# Designing a nanobody against ribosomal protein uL11

The target was large ribosomal subunit protein uL11 from Streptococcus pneumoniae.

Target sequence: MAKKVEKLVKLQIPAGKATPAPPVGPALGQAGINIMGFTKEFNARTADQAGMIIPVVISVYEDKSFTFVTKTPPAAVLLKKAAGVEKGSGTPNKTKVATVTRAQVQEIAETKMPDLNAANVESAMRMIEGTARSMGFTVVD

Starting nanobody, numbered sequentially along the chain: QLQLVESGGGLVQAGGSMRLSCAASRNVILHTVGWHRQAPGKQRELVAKIGFDETYYADSVKGRFTISRDNTKNTVYLQMNSLKVEDTAVYYCAAYNPFLKKDYWGQGTQVTVSS

The two are predicted to dock like this:
């Protein structure tokens, strides 16, 4: 009874705003699945997350049916929002890279726990802090 | 857990202005935050909501109310201008984390608009 997964398609899509346009349409068209069916269901499931970029993993089965799961936004995206650098610019900070607080890191870690392989919040926070530092952010108390 | 405390309510004359504040005990950058109101004898209704890139306003308040957030202070504001007697209600702040599917509510602040 279990269907065999023929391939996986991984995308990042703005919540509530999947369309048949690239990159979604070509990626799904190559997989042979119903593009409009996917976009309608994805947009319905992610409507409450509008404004975020949502990672999605789509399982395509032998009969060309599909399922998908959404993930929490990438840590880098959440850190940029916490630091206030994601909007209106695209330019690096002038004198100092942006800062994030450990309280913000904790909020991100707690939100991402379902997607992380961390045993507890403290370990998740270390992972998020590592990402912040690799992005050039300063982590403050 | 996340606690929300509303402030800024009180008595104001019709046509006047008032600003409500919702102070959060933790960072709310990953939350959609909104203001709801409940007038006597009526159901609670959403008034305004600020999400990640979007805002929403009920038709009854469009052009008069403005929602904003200051993430450095973990505070969300509702600026209410051109107030009418029918804006009289208890105003509640609510926050929703759509990734954890958890919502949080404040205890409310009374706004009374006199004619």
């Amino acid at each position: 009874m279990a269907k065999k997964v023929e391939k996986l398609v991984k995308l990042q899509i703005p919540a509530g705003k999947a369309t048949p346009a690239p990159p979604v349409g070509p990626a799904l068209g190559q997989a042979g699945i119903n593009i409009m069916g996917f976009t309608k269901e994805f947009n319905a499931r992610t409507a409450d997350q509008a404004g975020m970029i949502i990672p999605v993993v789509i399982s395509v089965y032998e009969d060309k049916s599909f399922t998908f799961v959404t993930k929490t936004p990438p840590a880098a995206v959440l850190l940029k929002k916490a630091a206030g650098v994601e909007k209106g610019s695209g330019t690096p900070n002038k004198t100092k890279v942006a800062t994030v607080t450990r309280a913000q890191v904790q909020e991100i870690a707690e939100t991402k726990m379902p997607d992380l392989n961390a045993a507890n919040v403290e370990s998740a926070m270390r992972m998020i802090e590592g990402t912040a530092r690799s992005m050039g952010f300063t982590v403050v108390d | 857990q996340l606690q929300l405390v509303e402030s800024g309510g009180g008595l104001v004359q019709a046509g006047g202005s008032m600003r409500l504040s919702c102070a959060a005990s933790r960072n709310v950058i990953l939350h959609t935050v909104g203001w709801h109101r409940q007038a006597p004898g009526k159901q609670r209704e959403l008034v305004a909501k600020i999400g990640f890139d979007e805002t929403y306003y009920a038709d009854s308040v469009k052009g008069r109310f403005t929602i904003s957030r200051d993430n450095t202070k973990n505070t969300v504001y509702l600026q209410m201008n051109s107030l009418k007697v029918e804006d009289t209600a208890v105003y509640y702040c609510a926050a929703y984390n759509p990734f954890l599917k958890k919502d949080y509510w404040g205890q409310g602040t009374q706004v009374t608009v006199s004619s």

All structures and effects on binding described here were predicted by computation, not measured.

## 1. Asn97→Thr and Phe99→Tyr

With Asn97→Thr and Phe99→Tyr in CDR3, the nanobody was predicted to bind far less strongly than the starting design. Asn97 had hydrogen-bonded to target Thr111, while Phe99 lay against target Gln49, Met52, Pro73 and Thr111. The variant could not be placed reliably on the target. An added hydroxyl may have suited the ring's partly nonpolar surroundings poorly, but either mutation could have been responsible. Both were discarded.

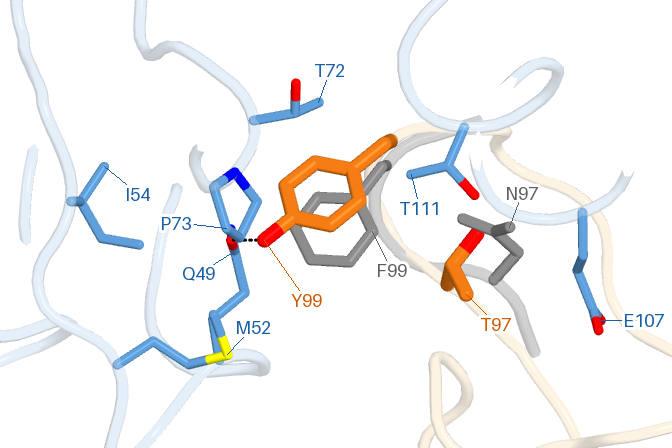
Phe99→Tyr and Asn97→Thr, with old side chains gray, new ones orange, and target residues, including Met52, Pro73 and Thr111, blue. The close-ups each come from a single predicted structure, whose polar contacts are dashed; the description keeps to bonds found in a majority of the models.

## 2. Glu54→Gly and Tyr96→Arg

Following Glu54→Gly in CDR2 and Tyr96→Arg in CDR3, predicted binding was enhanced. Tyr96 had packed against and hydrogen-bonded to target Asp48, whereas the positively charged arginine formed a salt bridge with it. Glu54 had only grazed target Ala50, and glycine made no lasting contact. Binder Leu100 also reached target Pro114, although binder Asp53 lost its salt bridge to target Lys81. The new charge pair was a plausible, unproven cause of the gain. Both mutations entered the running best.

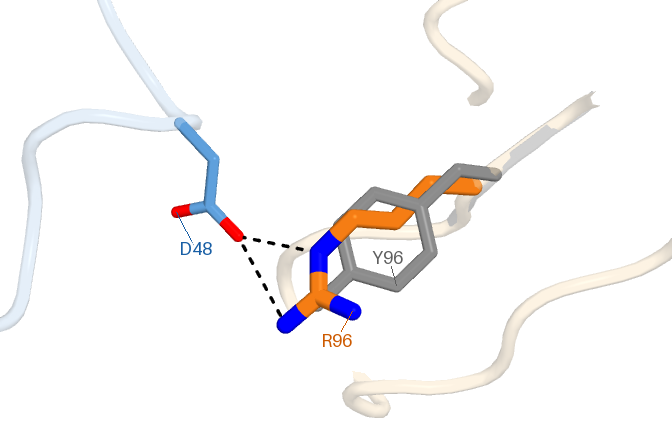
Tyr96→Arg beside target Asp48.

## 3. Asn27→His and Pro98→Tyr

Our calculations indicated that Asn27→His in CDR1 and Pro98→Tyr in CDR3 strongly disfavored complex formation. Asn27 had touched target Ala103 and Gln104. Pro98 had rested on target Asp48 and Gln49, with a backbone hydrogen bond to the latter. No dependable binding geometry emerged, so the cause was uncertain, though proline's rigid ring may have helped shape CDR3. Neither mutation was kept.

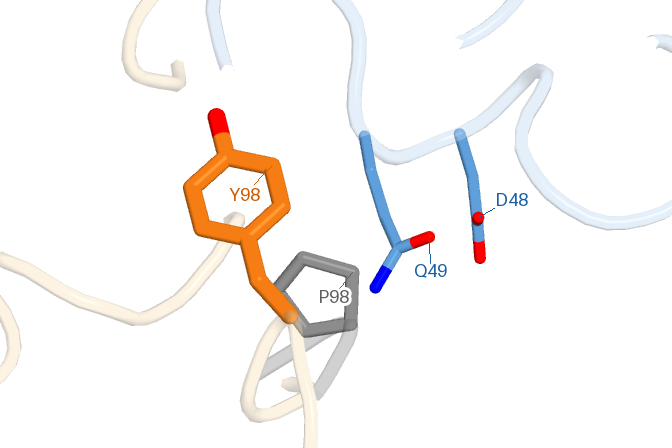
Pro98→Tyr with target Asp48 and Gln49.

## 4. Ile29→Phe, Thr32→Asn and Asn97→His

Following Ile29→Phe and Thr32→Asn in CDR1, together with Asn97→His, the target was expected to be bound about as well as by the running best. Phe29 kept isoleucine's contacts with target Ala82 and Glu107 and added Gln104 and Ile108. Asn32 hydrogen-bonded to the backbone of target Asp48, which threonine had scarcely reached. His97 retained the hydrogen bond to target Thr111 and added packing. Losses elsewhere, including binder Leu30's contact with target Leu78, may have offset these additions. The running best stood.

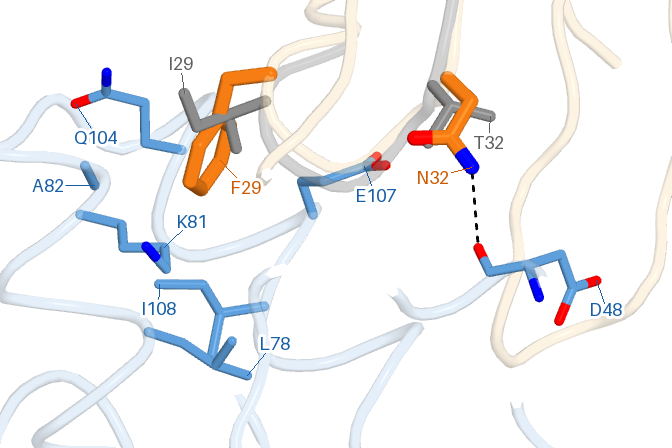
Ile29→Phe and Thr32→Asn with target Asp48, Ala82, Gln104, Glu107 and Ile108.

## 5. Ile29→Phe, His31→Tyr and Thr32→Asn

For Ile29→Phe, His31→Tyr and Thr32→Asn, all in CDR1, the predicted outcome was a gain of affinity. Phe29 spread its broad ring across the target's helical residues Lys81, Ala82, Gln104, Glu107 and Ile108, and Asn32 again bonded to the backbone of target Asp48. Tyr31, like histidine, only brushed target Glu107. This design differed from variant 4 only in having Tyr31 and Asn97, and the contacts did not clearly explain its advantage. All three mutations were carried forward.

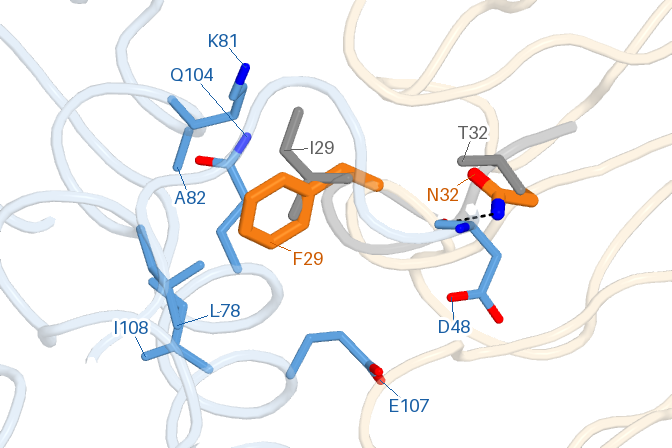
Ile29→Phe and Thr32→Asn with target Asp48, Lys81, Ala82, Gln104 and Ile108.

## 6. Phe29→Val and Tyr31→His

With Phe29→Val and Tyr31→His, the nanobody was predicted to bind less strongly. Valine packed only against target Ala82, although its backbone hydrogen-bonded to target Glu107. His31 also bonded to that glutamate, while binder Arg26 lost its salbridge to it. The new hydrogen bonds apparently could not replace the lost packing and charge pairing. The variant was dropped.

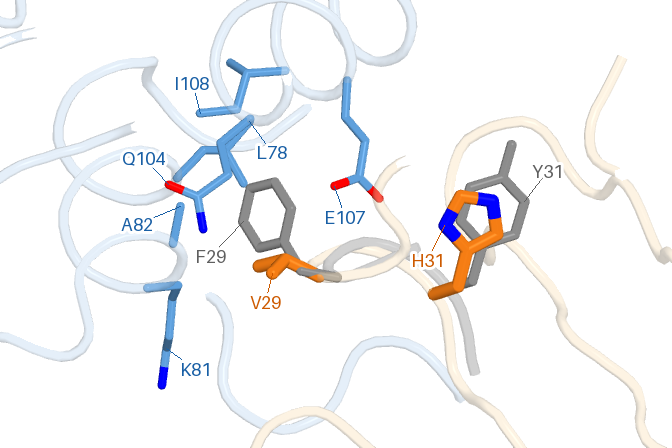
Phe29→Val and Tyr31→His with target Ala82, Glu107 and Ile108.

## 7. Phe29→Ile, Asn32→Thr and Arg96→Tyr

Following the reversions Phe29→Ile, Asn32→Thr and Arg96→Tyr, modelled binding was reduced. Ile29 reached only target Ala82 and Gln104. At target Asp48, Thr32 lost the bond to the backbone, and Tyr96 offered a hydrogen bond and packing in place of a salt bridge. This supported keeping Phe29, Asn32 and Arg96 as a group, without separating their contributions.

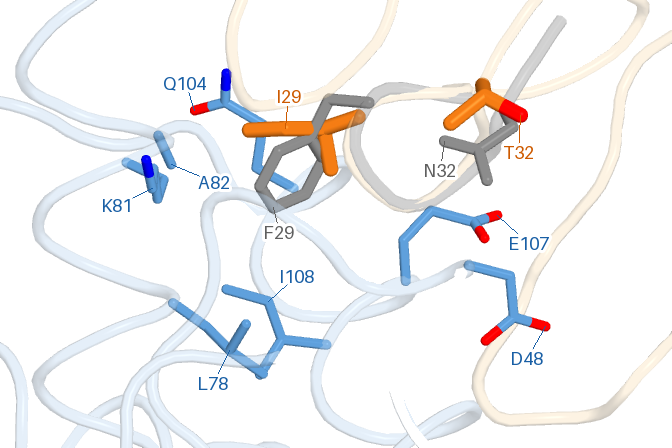
Phe29→Ile and Asn32→Thr with target Asp48, Ala82 and Gln104.

## 8. Arg26→Lys, Phe29→Gly and Asn97→His

Our calculations indicated that Arg26→Lys, Phe29→Gly and Asn97→His disfavored complex formation. In CDR1, Arg26 had paired with both Glu107 and Glu110 of the target, but lysine, with its smaller charged group, held only Glu110. Gly29 gave up all the ring's packing, leaving a backbone hydrogen bond to target Glu107. His97 again bonded to and packed against target Thr111. The CDR1 losses seemed the likelier cause, and nothing was retained.

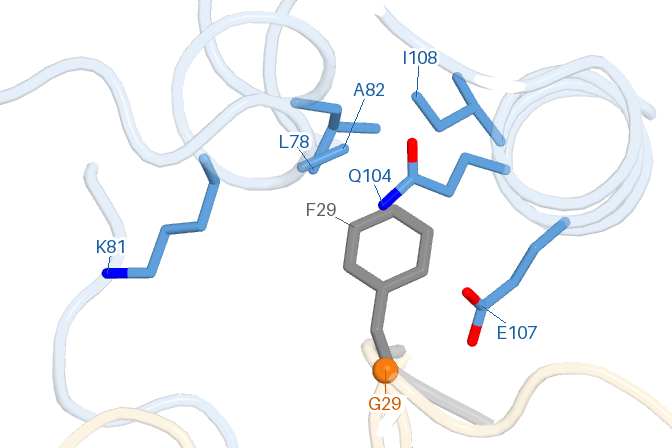
Phe29→Gly with target Lys81, Ala82, Glu107 and Ile108.

## 9. Val28→Ile, Tyr31→His and Asp53→Ala

Following Val28→Ile, Tyr31→His and Asp53→Ala, the target was expected to be bound about as well as by the running best. In CDR1, Val28 had lacked a stable contact, and isoleucine merely skimmed target Glu107, to which His31 hydrogen-bonded. In CDR2, Ala53 stayed against target Ala50 but lost Gly51. Neither Tyr31 nor the charge of Asp53 seemed essential in this combination. The running best was unchanged.

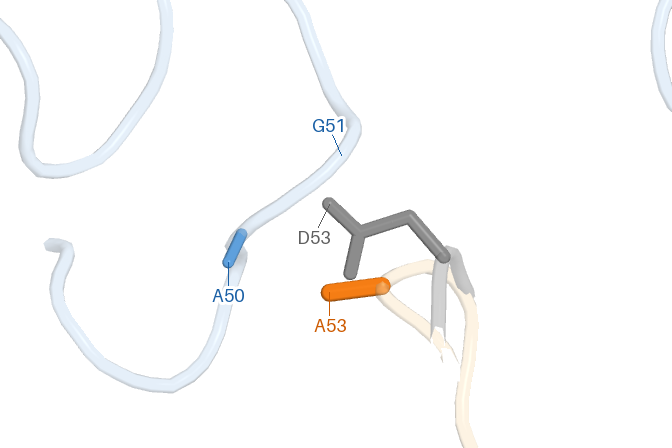
Asp53→Ala with target Ala50 and Gly51.

## 10. Tyr31→His, Asp53→Ala and Asn97→His

For Tyr31→His, Asp53→Ala and Asn97→His, the predicted outcome was a loss of affinity. His31 and Ala53 made only glancing contact with target Glu107 and Ala50, respectively. His97 packed against target Thr111, but binder Leu100 lost that residue, and binder Phe52 and Pro98 no longer packed against target Gln49. Relative to variant 9, this design had His97 and lacked Ile28, so either difference could have mattered. It was set aside.

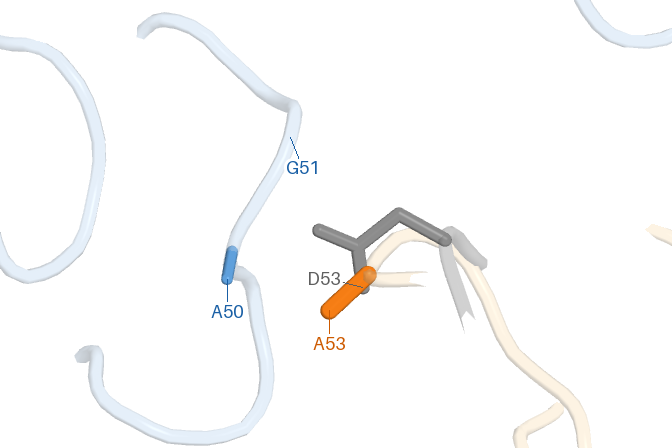
Asp53→Ala beside target Ala50 and Gly51.

## 11. Phe29→Ser, Arg96→Lys and Phe99→Tyr

With Phe29→Ser, Arg96→Lys and Phe99→Tyr, the nanobody was predicted to bind far less strongly. These mutations removed the ring covering the target's helices, shortened the partner of target Asp48, and added a hydroxyl to the ring beside target Met52 and Pro73. No trustworthy complex was obtained, and none was adopted. Tyr99 had also appeared in variant 1, which made it a suspect without isolating its effect.

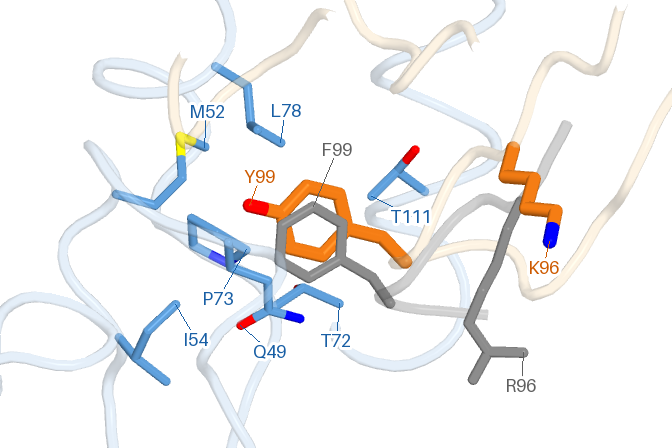
Phe99→Tyr and Arg96→Lys with target Gln49, Met52, Pro73 and Thr111.

## 12. Val33→Met, Tyr56→Glu and Asn97→His

Following Val33→Met in CDR1, Tyr56→Glu in CDR2 and Asn97→His, predicted binding was slightly enhanced. Positions 33 and 56 made no persistent target contact before or after. His97 kept asparagine's hydrogen bond to target Thr111 while adding packing, and binder Phe99 reached target Ile54. Because His97 had also appeared in neutral and poorer variants, any benefit from it probably depended on the surrounding sequence. This variant became the running best.

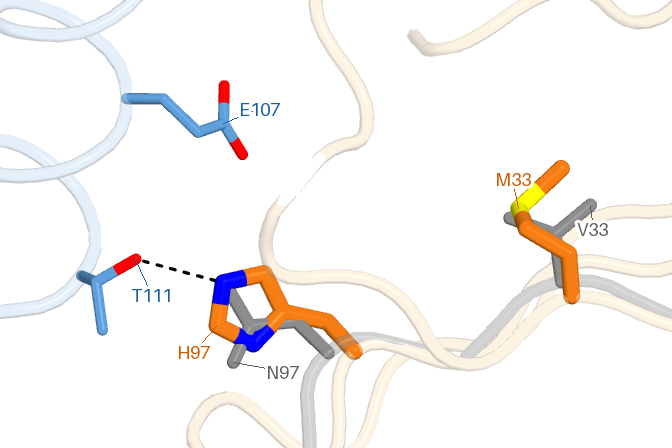
Asn97→His and Val33→Met with target Glu107 and Thr111.

## 13. Phe29→Ile, Tyr31→His and Asp53→Glu

Our calculations indicated that Phe29→Ile, Tyr31→His and Asp53→Glu disfavored complex formation. The longer Glu53 kept contact with target Gly51, added Ala50 and formed a salt bridge with target Lys17. His31 remained marginal, while Ile29 lost target Lys81, Glu107 and Ile108. The reduced packing plausibly outweighed the new charge pair, and the variant was rejected.

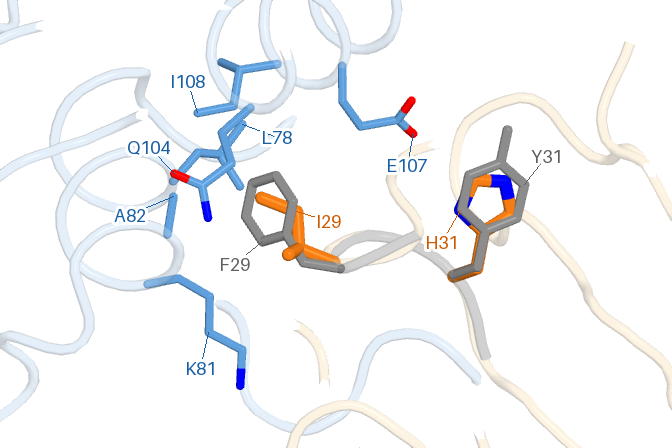
Phe29→Ile and Tyr31→His with target Lys81, Glu107 and Ile108.

## 14. Asn27→His, Phe52→Trp and Pro98→Lys

Following Asn27→His, Phe52→Trp and Pro98→Lys, the target was expected to be bound less well than by the running best. His27 gained a hydrogen bond to target Thr101 and closer contact with Ala103 and Gln104. In CDR2, the bulkier Trp52 kept target Met52 but exchanged Gln49 for Lys81. Lys98 preserved the backbone bond to target Gln49 but lost proline's packing against Asp48. A poorer fit along this target loop may have explained the decline. The mutations were not kept.

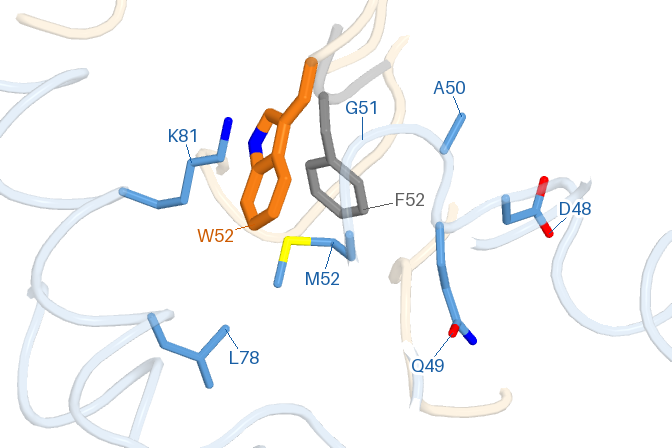
Phe52→Trp with target Gln49, Met52 and Lys81.

## 15. Phe52→Asn and Pro98→Arg

For Phe52→Asn and Pro98→Arg, the predicted outcome was a large loss of affinity. The small, polar Asn52 lost target Gln49 and Met52 and hardly reached Ala50. Arg98 packed against the vacated residues and hydrogen-bonded to the target backbone from Asp48 to Ala50. Meanwhile, binder Phe29 lost target Gln104, Glu107 and Ile108, suggesting that the local gains came at the expense of the fit elsewhere. The running best stood.

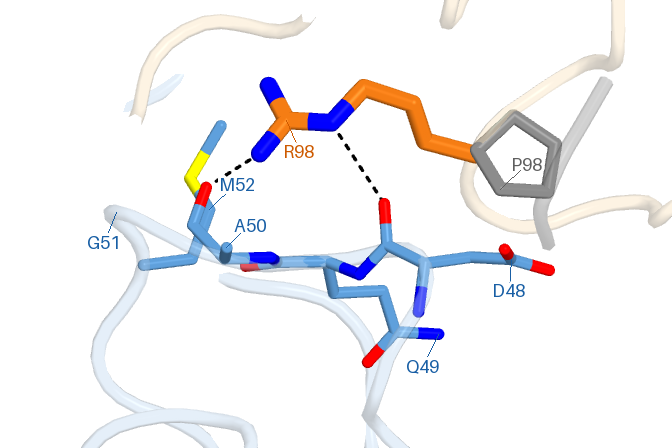
Pro98→Arg with target Asp48, Gln49, Ala50 and Met52.

## 16. Arg26→Gln and Tyr31→His

With Arg26→Gln and Tyr31→His, the nanobody was predicted to bind less strongly. Neutral Gln26 lost the salt bridges to target Glu107 and Glu110 and found no stable partner. Binder His31 and His97 hydrogen-bonded to Glu107, apparently without compensating. Since His31 had been tolerated in variant 9, the missing charge was the likelier cause. Both mutations were discarded.

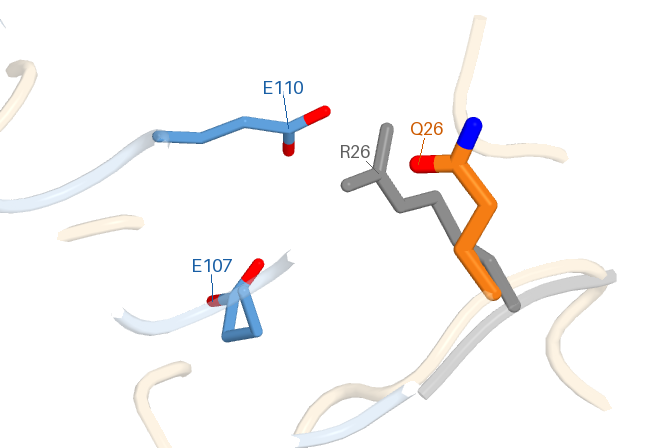
Arg26→Gln with target Glu107 and Glu110.

## What the target wants from a binder

Variant 12 was the best overall and was predicted to bind far better than the starting design, with a confidently modelled interface. It carried Ile29→Phe, His31→Tyr, Thr32→Asn, Val33→Met, Glu54→Gly, Tyr56→Glu, Tyr96→Arg and Asn97→His.

Final sequence: QLQLVESGGGLVQAGGSMRLSCAASRNVFLYNMGWHRQAPGKQRELVAKIGFDGTEYADSVKGRFTISRDNTKNTVYLQMNSLKVEDTAVYYCAARHPFLKKDYWGQGTQVTVSS

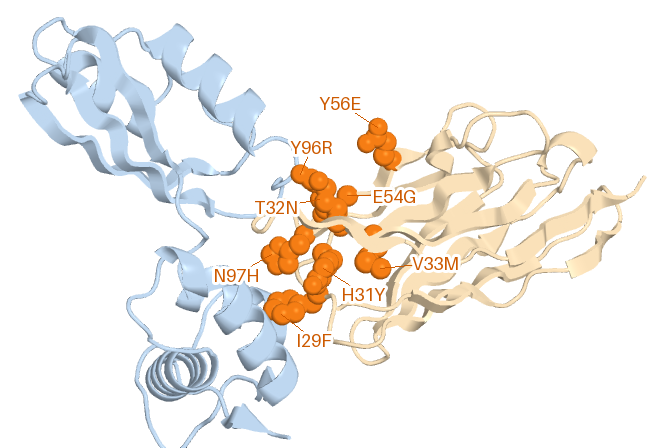
The final complex, with the target pale blue, the binder pale orange, and side chains that differ from the start as orange spheres.

Because mutations always came in groups, preferences at single positions remained inferences. Against the target's helices, the predictions favored arginine at binder position 26 for Glu107 and Glu110, a broad aromatic ring at 29, and a hydrogen-bonding side chain at 97 for Thr111. Binder Leu30 and Leu100 supplied nonpolar packing but were never varied.

Along the target loop from Asp48 to Met52, the predictions favored positive charge facing Asp48, supplied by binder Arg96 and Lys101, with Asn32 bonding to its backbone. They also favored phenylalanine at binder positions 52 and 99 and proline at 98.

The predictions argued against shrinking binder Phe29, replacing Arg26, Phe52 or Pro98, and adding a hydroxyl to Phe99. They generally favored preserving this packing and charge pairing over trading it for new polar contacts.